# Fitting a helical minibinder to a charged face of an HNH protein

A surface of histidines, arginines and acidic side chains poses a difficult chemical problem. Water already solvates these groups well, so a binder that covers them must offer suitable partners at the right distances and angles. The target here, a bacterial HNH endonuclease signature motif containing protein, presented such a surface to a 90-residue minibinder.

Target sequence: MFGLGRHKSYITKEGYKQKYKPKSPEAREDGYVAVHRDVASRKIGRPLRANEVVHHRDGNKLNNRPSNLQVMTRKQHWRVHHPKNI

Starting binder: SEAERAIDRFDELLDQIVAGIVKTGVVSKKLLKEMKDALKGAGFSKEFRSDFRTEVELRLKYAIKKGRSPADMFKVIKDYMKPIFDAVKQ

Predicted complex (target, then binder):
């Protein structure tokens, strides 16, 4: 078996891409970070707060381009999913 | 309140998840789904609940890999959840 030291990225069953980036402020203890969290925190210049969610504008959890990610509070995210549908 | 009931249900489910890990060595997918669904009553969006379930599952799997005690597993998840639940309570 070869490939020692490789930390391959992977996609969870919920559809979220994970990558090895232990220096990310969003990294978990295992050194992996959800890509959408890592990209979003860099976009806004700070770690995500507990009441914040990263919204994928096009609904594609694998599209982690900064332009597709929006950091919102729980209240703001509610409004996006419950717009006035008249 | 709906938020307080959702938080209580989360704690009950976390106890069951950790007990299940002690018994079987794995994180119950059924209980993770129930835990995710319990947060609906606390005003958490579908995207948040999906993201949250993933974060809990991955932390528990790593704790299992590291051979952490049941008490440590519970603490890891409770520490992760505390600021989230505090924000819901205001």
């Amino acid at each position: 078996m070869f490939g020692l030291g490789r930390h391959k990225s992977y996609i969870t069953k919920e559809g979220y891409k994970q990558k090895y980036k232990p220096k990310s402020p969003e990294a978990r203890e295992d050194g992996y970070v959800a890509v959408h969290r890592d990209v979003a925190s860099r976009k806004i210049g700070r770690p995500l707060r507990a009441n914040e969610v990263v919204h994928h504008r096009d609904g594609n959890k694998l599209n982690n381009r900064p332009s597709n990610l929006q950091v919102m509070t729980r209240k703001q995210h509610w409004r996006v999913h419950h717009p006035k549908n008249i | 309140s709906e938020a307080e009931r959702a938080i209580d249900r989360f704690d009950e489910l976390l106890d069951q998840i950790v007990a299940g890990i002690v018994k079987t060595g794995v994180v119950s997918k059924k209980l993770l789904k129930e835990m995710k669904d319990a947060l609906k009553g606390a005003g958490f969006s579908k995207e948040f609940r999906s993201d949250f379930r993933t974060e809990v599952e991955l932390r528990l799997k790593y704790a299992i890999k590291k051979g952490r005690s049941p008490a440590d597993m519970f603490k890891v998840i409770k520490d992760y959840m505390k600021p989230i639940f505090d924000a819901v309570k205001q």

All structures and outcomes below were computed by a structure prediction model rather than measured, and real binding may differ. Each variant was made from the best design so far and compared with it, and substitutions always refer to the binder.

## The histidine cluster and the charged loops

The first variant carried E47→Q in helix 3, where the glutamate hydrogen-bonded to target H55, H77 and H81. Predicted affinity fell sharply, and the model could not place the binder reliably. Glutamine has nearly the shape of glutamate, so the histidines probably favored the negative charge, or an oxygen acceptor where the amide put a donor.

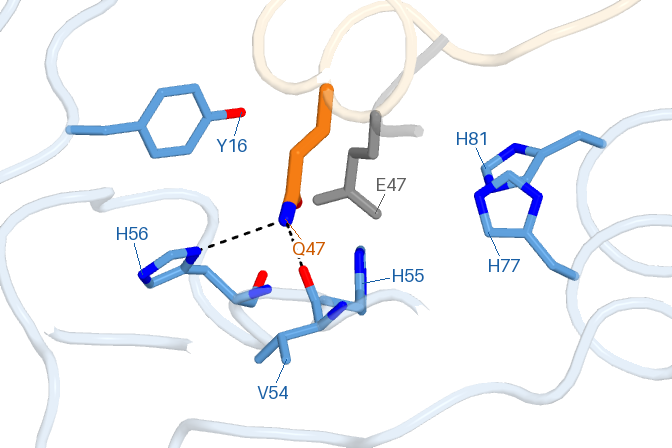
E47→Q, with the old side chain in gray, the new one in orange, and target residues including H55, H77 and H81 in blue. Each close-up shows one of several predicted models, with close polar atoms joined by dashes; some don't hold up in repeat predictions, and the text doesn't count them.

K29→E/Y62→I changed a helix 2 lysine that lay near the like-charged target K13 and a helix 3 tyrosine that rested against target E29 and D30. This variant ranked better and became the best design so far. Binder E29 formed a salt bridge with target K13, while I62 kept the tyrosine's partners and added target R28. Elsewhere, binder K36 paired with target E14, although binder S50 lost hydrogen bonds to target Y16 and K61. Relief of repulsion and closer packing may both have contributed.

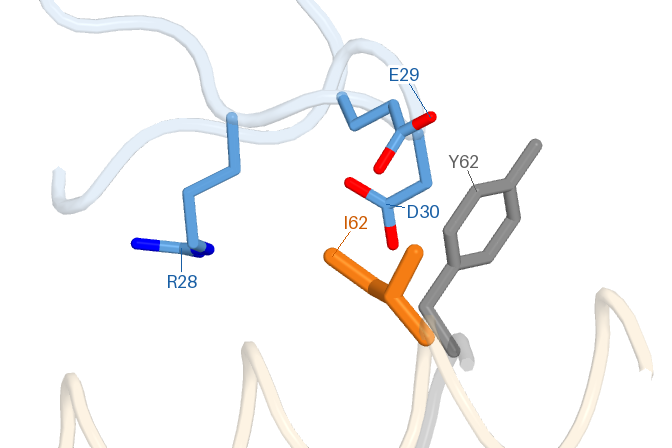
Y62→I beside target R28, E29 and D30.

Next, E29→Q neutralized the binder's new partner for target K13. The ranking was essentially unchanged, and the glutamate was retained. Glutamine still lay against that lysine without a salt bridge, which suggests that the ion pair itself added little.

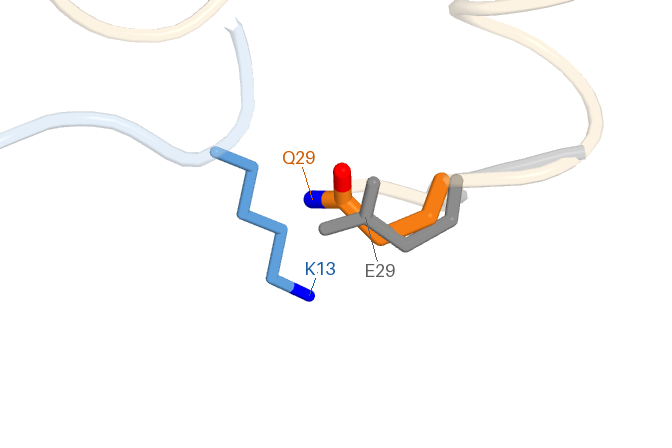
Binder E29→Q beside target K13.

## Helix 3 and its neighbors

F48→E put a carboxylate in place of a helix 3 ring that contacted target V53. The modelled interaction got much weaker, with no dependable bound arrangement. In this design, the cost was plausibly that of bringing an uncompensated charge against a nonpolar side chain.

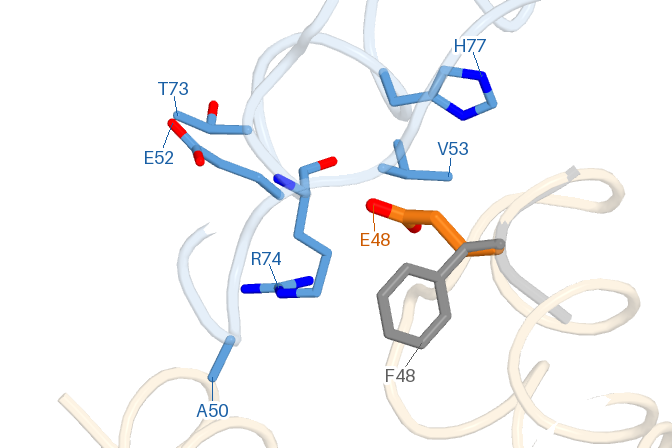
F48→E overlaid on the earlier design's pose, near target V53, R74 and H77.

In E47→Y/K66→R, the glutamate had engaged target H55, H77 and the backbone of H56, and the lysine, farther along helix 3, had touched target E29. The pair was far inferior by the score, and its placement was uncertain. Exchanging a carboxylate for a bulky phenol seems the likelier cause, although the milder change to arginine was not tested alone.

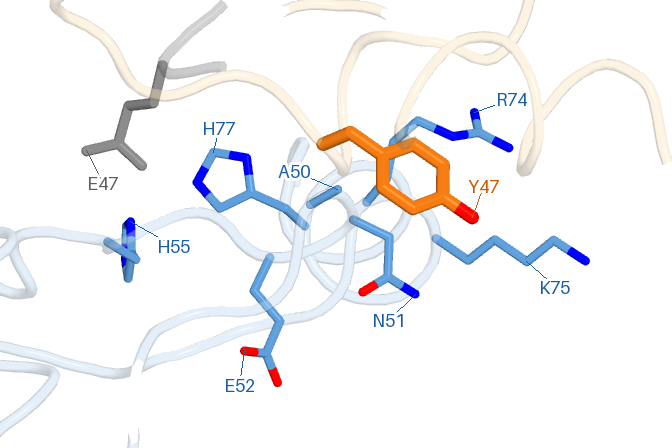
E47→Y overlaid on the earlier design's pose, near target H55, R74 and H77.

F52→H altered a helix 3 residue with no persistent target contact. The substitution was predicted to boost binding and was carried forward. H52 only grazed target R37 and A50, but binder E55 gained a salt bridge to target R37, while binder E29 lost its bridge to target K13. The smaller, more polar ring may have helped indirectly, by letting the arginine settle against the helix.

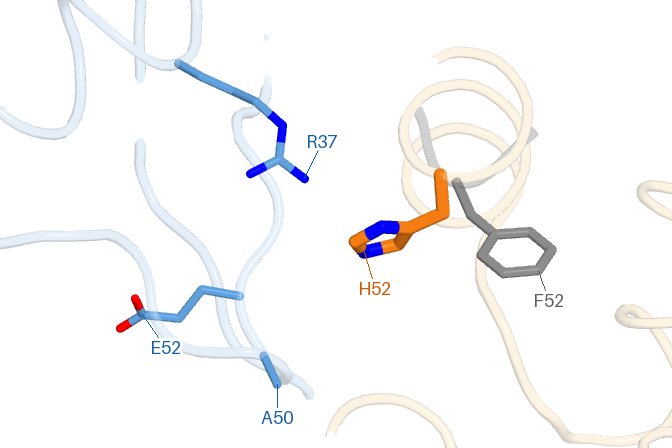
F52→H near target R37, A50 and E52.

I62→V trimmed one carbon from the side chain lying against target R28, E29 and D30. Predicted affinity dropped steeply. Valine still met the acidic residues but no longer reached the arginine. The original tyrosine had also missed target R28, so isoleucine may have had a particularly suitable shape for this loop.

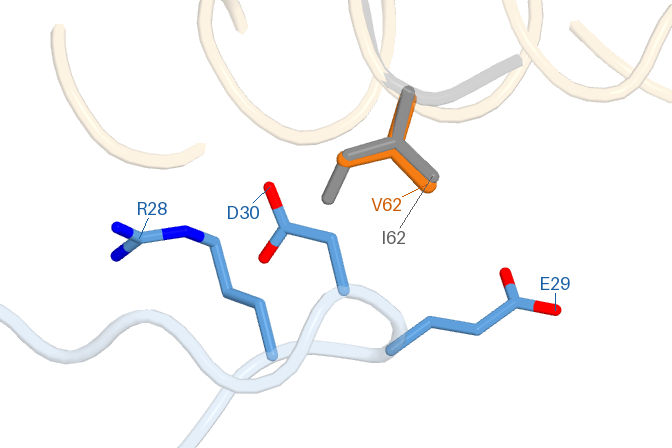
I62→V against target R28, E29 and D30.

D51→L replaced the helix 3 aspartate that hydrogen-bonded to target H36 and formed a salt bridge with target R37. The variant ranked far worse and yielded no trustworthy complex. Leucine branches much as aspartate does but can make neither interaction, so it probably left these polar target groups without a partner.

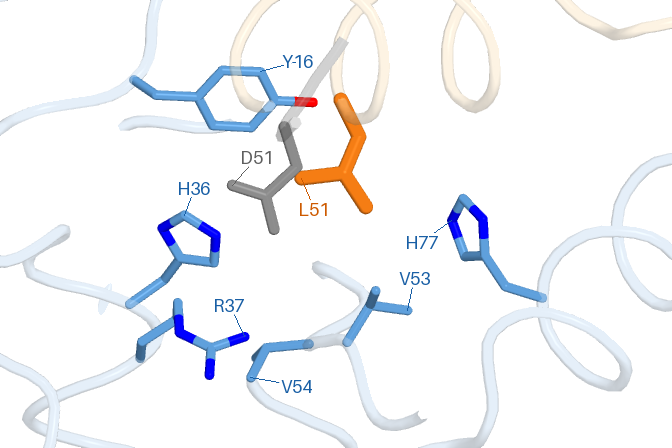
D51→L among target Y16, H36, R37 and V53.

F44→M/F74→L exchanged phenylalanines in the loop before helix 3 and in helix 4, neither of which then held a steady contact with the target. The modelled interaction got stronger, and both substitutions were kept. The new side chains made no lasting contact either, but target R74 gained a hydrogen bond to the backbone of binder G43 and packing from binder F48. Repacking within the binder may have adjusted the loop, though neither substitution can be credited alone.

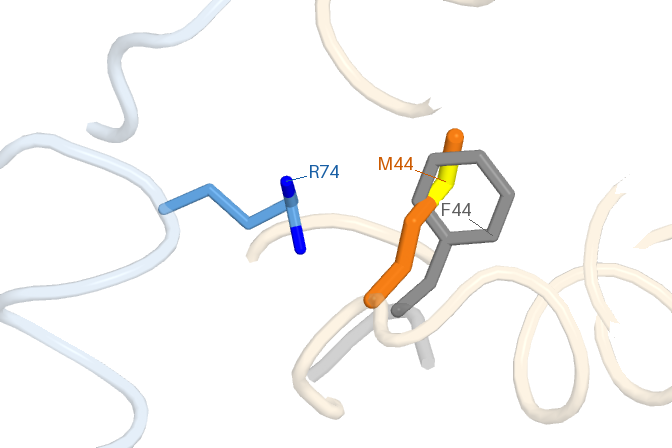
F44→M near target R74.

## The arginine-facing surface and helix 4

M44→L/E55→D changed that loop position again and shortened the helix 3 glutamate that bridged target R28 and R37. Together they were predicted to diminish binding greatly, and no clear docking emerged. Aspartate preserves charge but may have lacked the reach to span the arginines. Leucine could also have disturbed the loop.

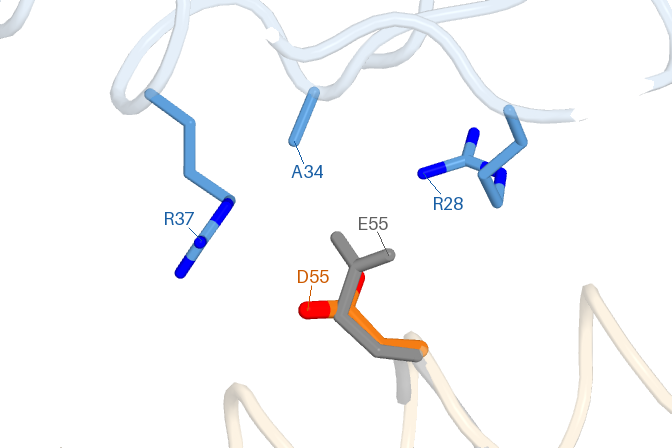
E55→D overlaid on the earlier design's pose, near target R28, A34 and R37.

R68→E/I84→P involved a loop arginine paired with target E29 and a helix 4 isoleucine resting on target A50. By the score, the result was much inferior. Binder E68 now faced a like charge, P84 scarcely reached target A50, and binder A87 lost contact with target N51. Repulsion and proline's tendency to distort helices were both plausible causes.

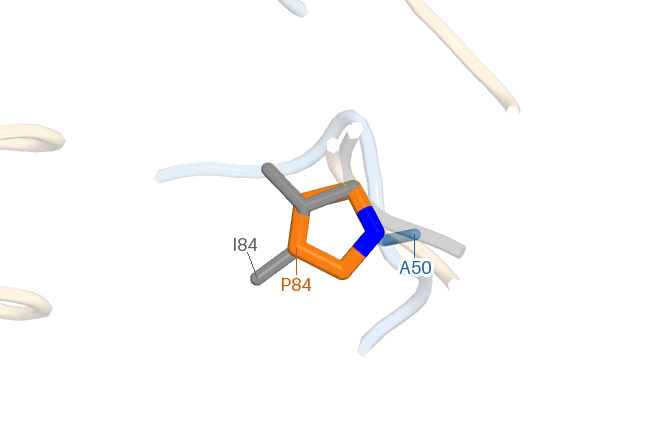
I84→P beside target A50.

## The start of helix 3

E47→R/D51→R reversed the charges that faced target H55 and H77 at the first position and target H36 and R37 at the second. Predicted affinity fell a long way, and the binder had no well-defined position. Long cationic side chains probably crowded the histidines and repelled the target arginine.

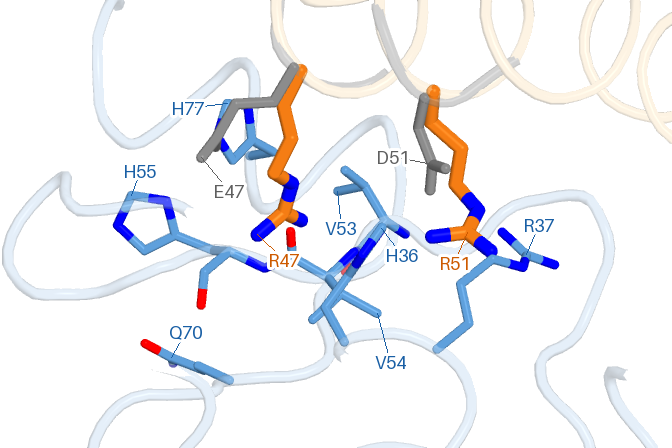
E47→R/D51→R overlaid on the earlier design's pose, near target H36, R37, H55 and H77.

F48→E was then made in the current design, where the ring contacted target N51, V53 and R74. It ranked better and became the best design so far. E48 stayed against target V53 and formed a salt bridge with target R74. Target R37 also gained packing from binder E55 and a hydrogen bond from binder Y80, although the link from binder G43 to target R74 was lost.

The same substitution had ranked far worse before H52, M44 and L74 entered the binder. Those changes may have brought position 48 within reach of target R74, giving the carboxylate a counter-charge. The predicted value of a substitution thus depended on the sequence around it.

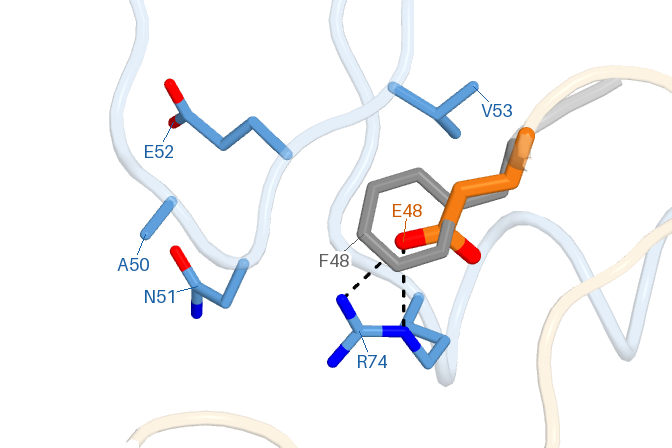
F48→E among target N51, V53 and R74.

## Along the binding face of helix 3

M44→Y/R59→Q replaced a methionine that brushed target R74 and an arginine that lay against target R28. The modelled interaction weakened greatly, leaving the binding geometry unresolved. An aromatic ring may have undone the earlier loop adjustment, or glutamine may have offered the target arginine too little surface.

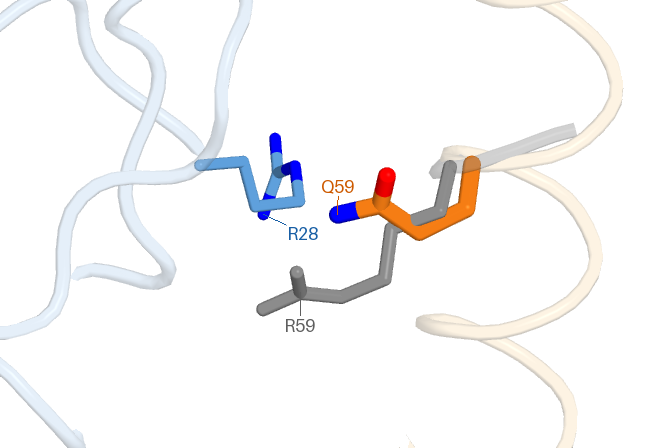
R59→Q beside target R28.

D51→Y/I62→E changed the partner of target H36 and R37, together with the isoleucine then touching target R28 and D30. This variant ranked much worse. Y51 instead lay against target Y16 and V53 and hydrogen-bonded to the backbone of target V54, while E62 contacted target R28 and E29. Binder E47 also lost its packing on target H55 and its bond to the target H56 backbone. The large ring probably disturbed its neighbors, and an acid beside target E29 may have added a penalty.

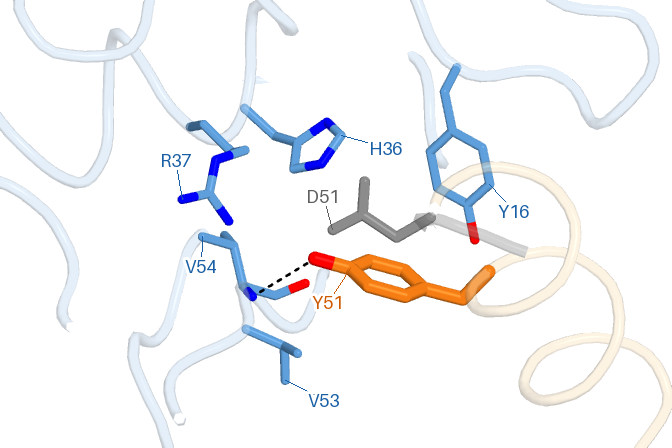
D51→Y among target Y16, H36, R37, V53 and V54.

With E47→H/I84→Q, the affected residues were the glutamate in the histidine cluster and the isoleucine on target A50. A large fall in predicted affinity followed. H47 bonded only to the backbone of target V54, Q84 made glancing contact with target A50 and R74, and binder E55 and Y80 let go of target R37. The result fitted a need for a carboxylate at position 47, although lost nonpolar packing at 84 could have contributed.

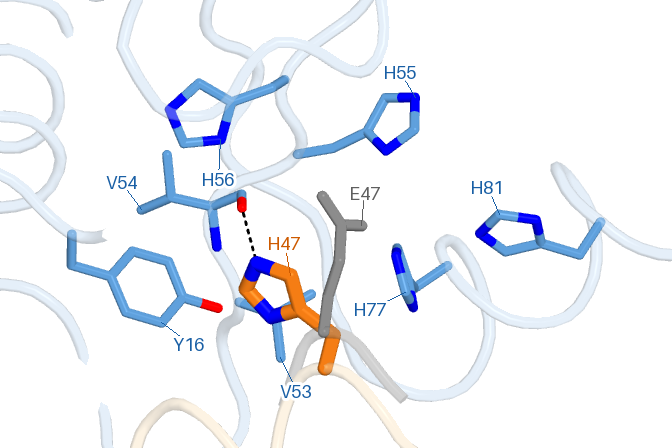
E47→H near target V54, H55, H56 and H77.

D51→Y/R59→D again replaced the aspartate facing target H36 and R37, now along with the arginine beside target R28. The combination was predicted to diminish binding severely. Y51 contacted target Y16, H36 and R37 and even hydrogen-bonded to the arginine, but the salt bridge was gone. D59 hardly met target R28, and binder E47 lost its hold on target H55 and H56. Since both Y51 variants disturbed E47, bulk at position 51 was a likely problem.

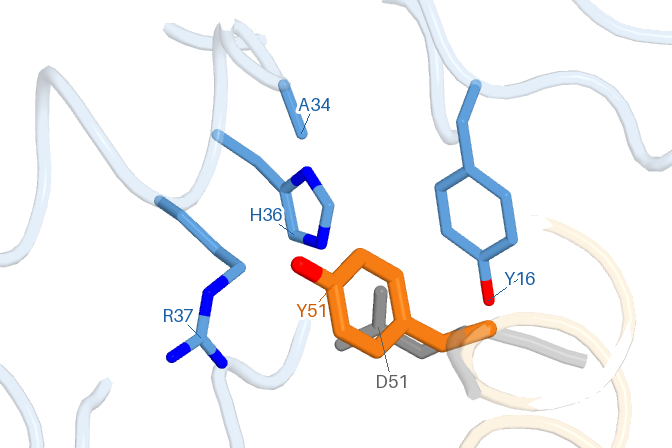
D51→Y beside target Y16, A34, H36 and R37.

E55→L/L58→T altered the glutamate paired with target R28 and R37 and the leucine nestled against target Q18 and R28. The variant scored as far inferior, and the model settled on no reliable complex. Leucine cannot form ion pairs, and threonine is shorter and less suited to a helix than the residue it replaced, so either substitution could have been responsible.

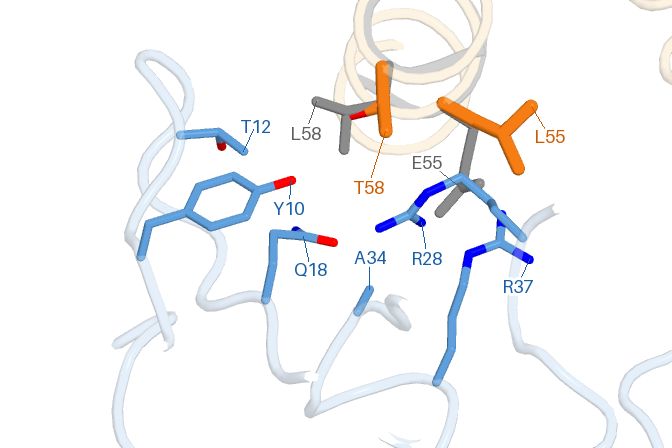
E55→L/L58→T overlaid on the earlier design's pose, near target Q18, R28, A34 and R37.

S50→H enlarged a serine that hydrogen-bonded to target E14 and touched target Y16. The modelled interaction became far weaker. Histidine preserved those contacts, but binder K36 lost its bridge to target E14, and target R37 lost packing from binder E55 and its bond to binder Y80. Accommodating the ring may have shifted the binder enough to loosen interactions elsewhere.

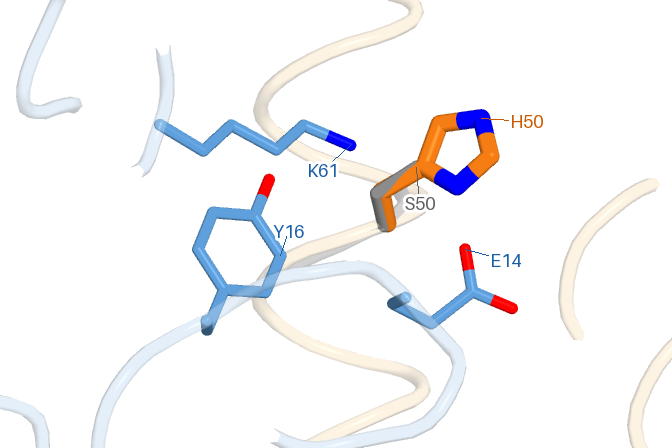
S50→H beside target E14, Y16 and K61.

## The interface as a whole

The best design overall carried K29→E/F44→M/F48→E/F52→H/Y62→I/F74→L. It ranked far better than the start, and its interface was predicted with confidence.

Final binder: SEAERAIDRFDELLDQIVAGIVKTGVVSEKLLKEMKDALKGAGMSKEERSDHRTEVELRLKIAIKKGRSPADMLKVIKDYMKPIFDAVKQ

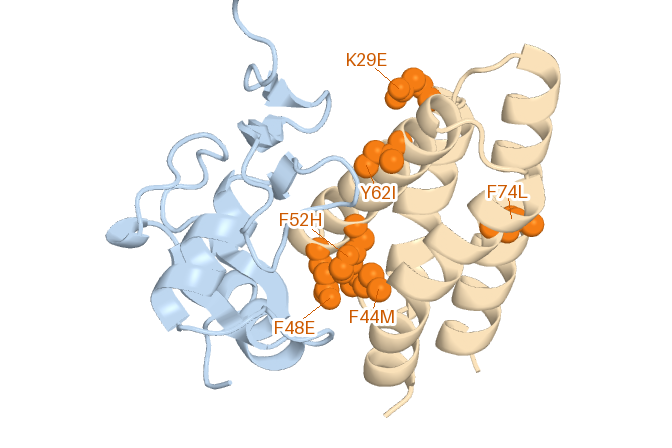
The final complex, with the target in pale blue, the binder in pale orange, and side chains that differ from the start as orange spheres.

The predictions favor an acidic face on binder helix 3. Its core is E47 for target H55 and H77, D51 for target H36 and R37, and probably the full reach of E55 for target R28 and R37. Glutamate at 48 is favored where it can pair with target R74, as it did with M44, H52 and L74 in the binder.

Around these acids, the favored binder has a small serine at 50 and isoleucine at 62, with either glutamate or glutamine at 29 opposite target K13. Paired substitutions give less direct support for keeping binder L58 and R59 against target R28, binder R68 opposite target E29, and binder I84 on target A50. The predictions argue against neutral, positive or bulky replacements at 47 and 51, shortened side chains facing target R28, and probably like-charge pairs and proline in helix 4.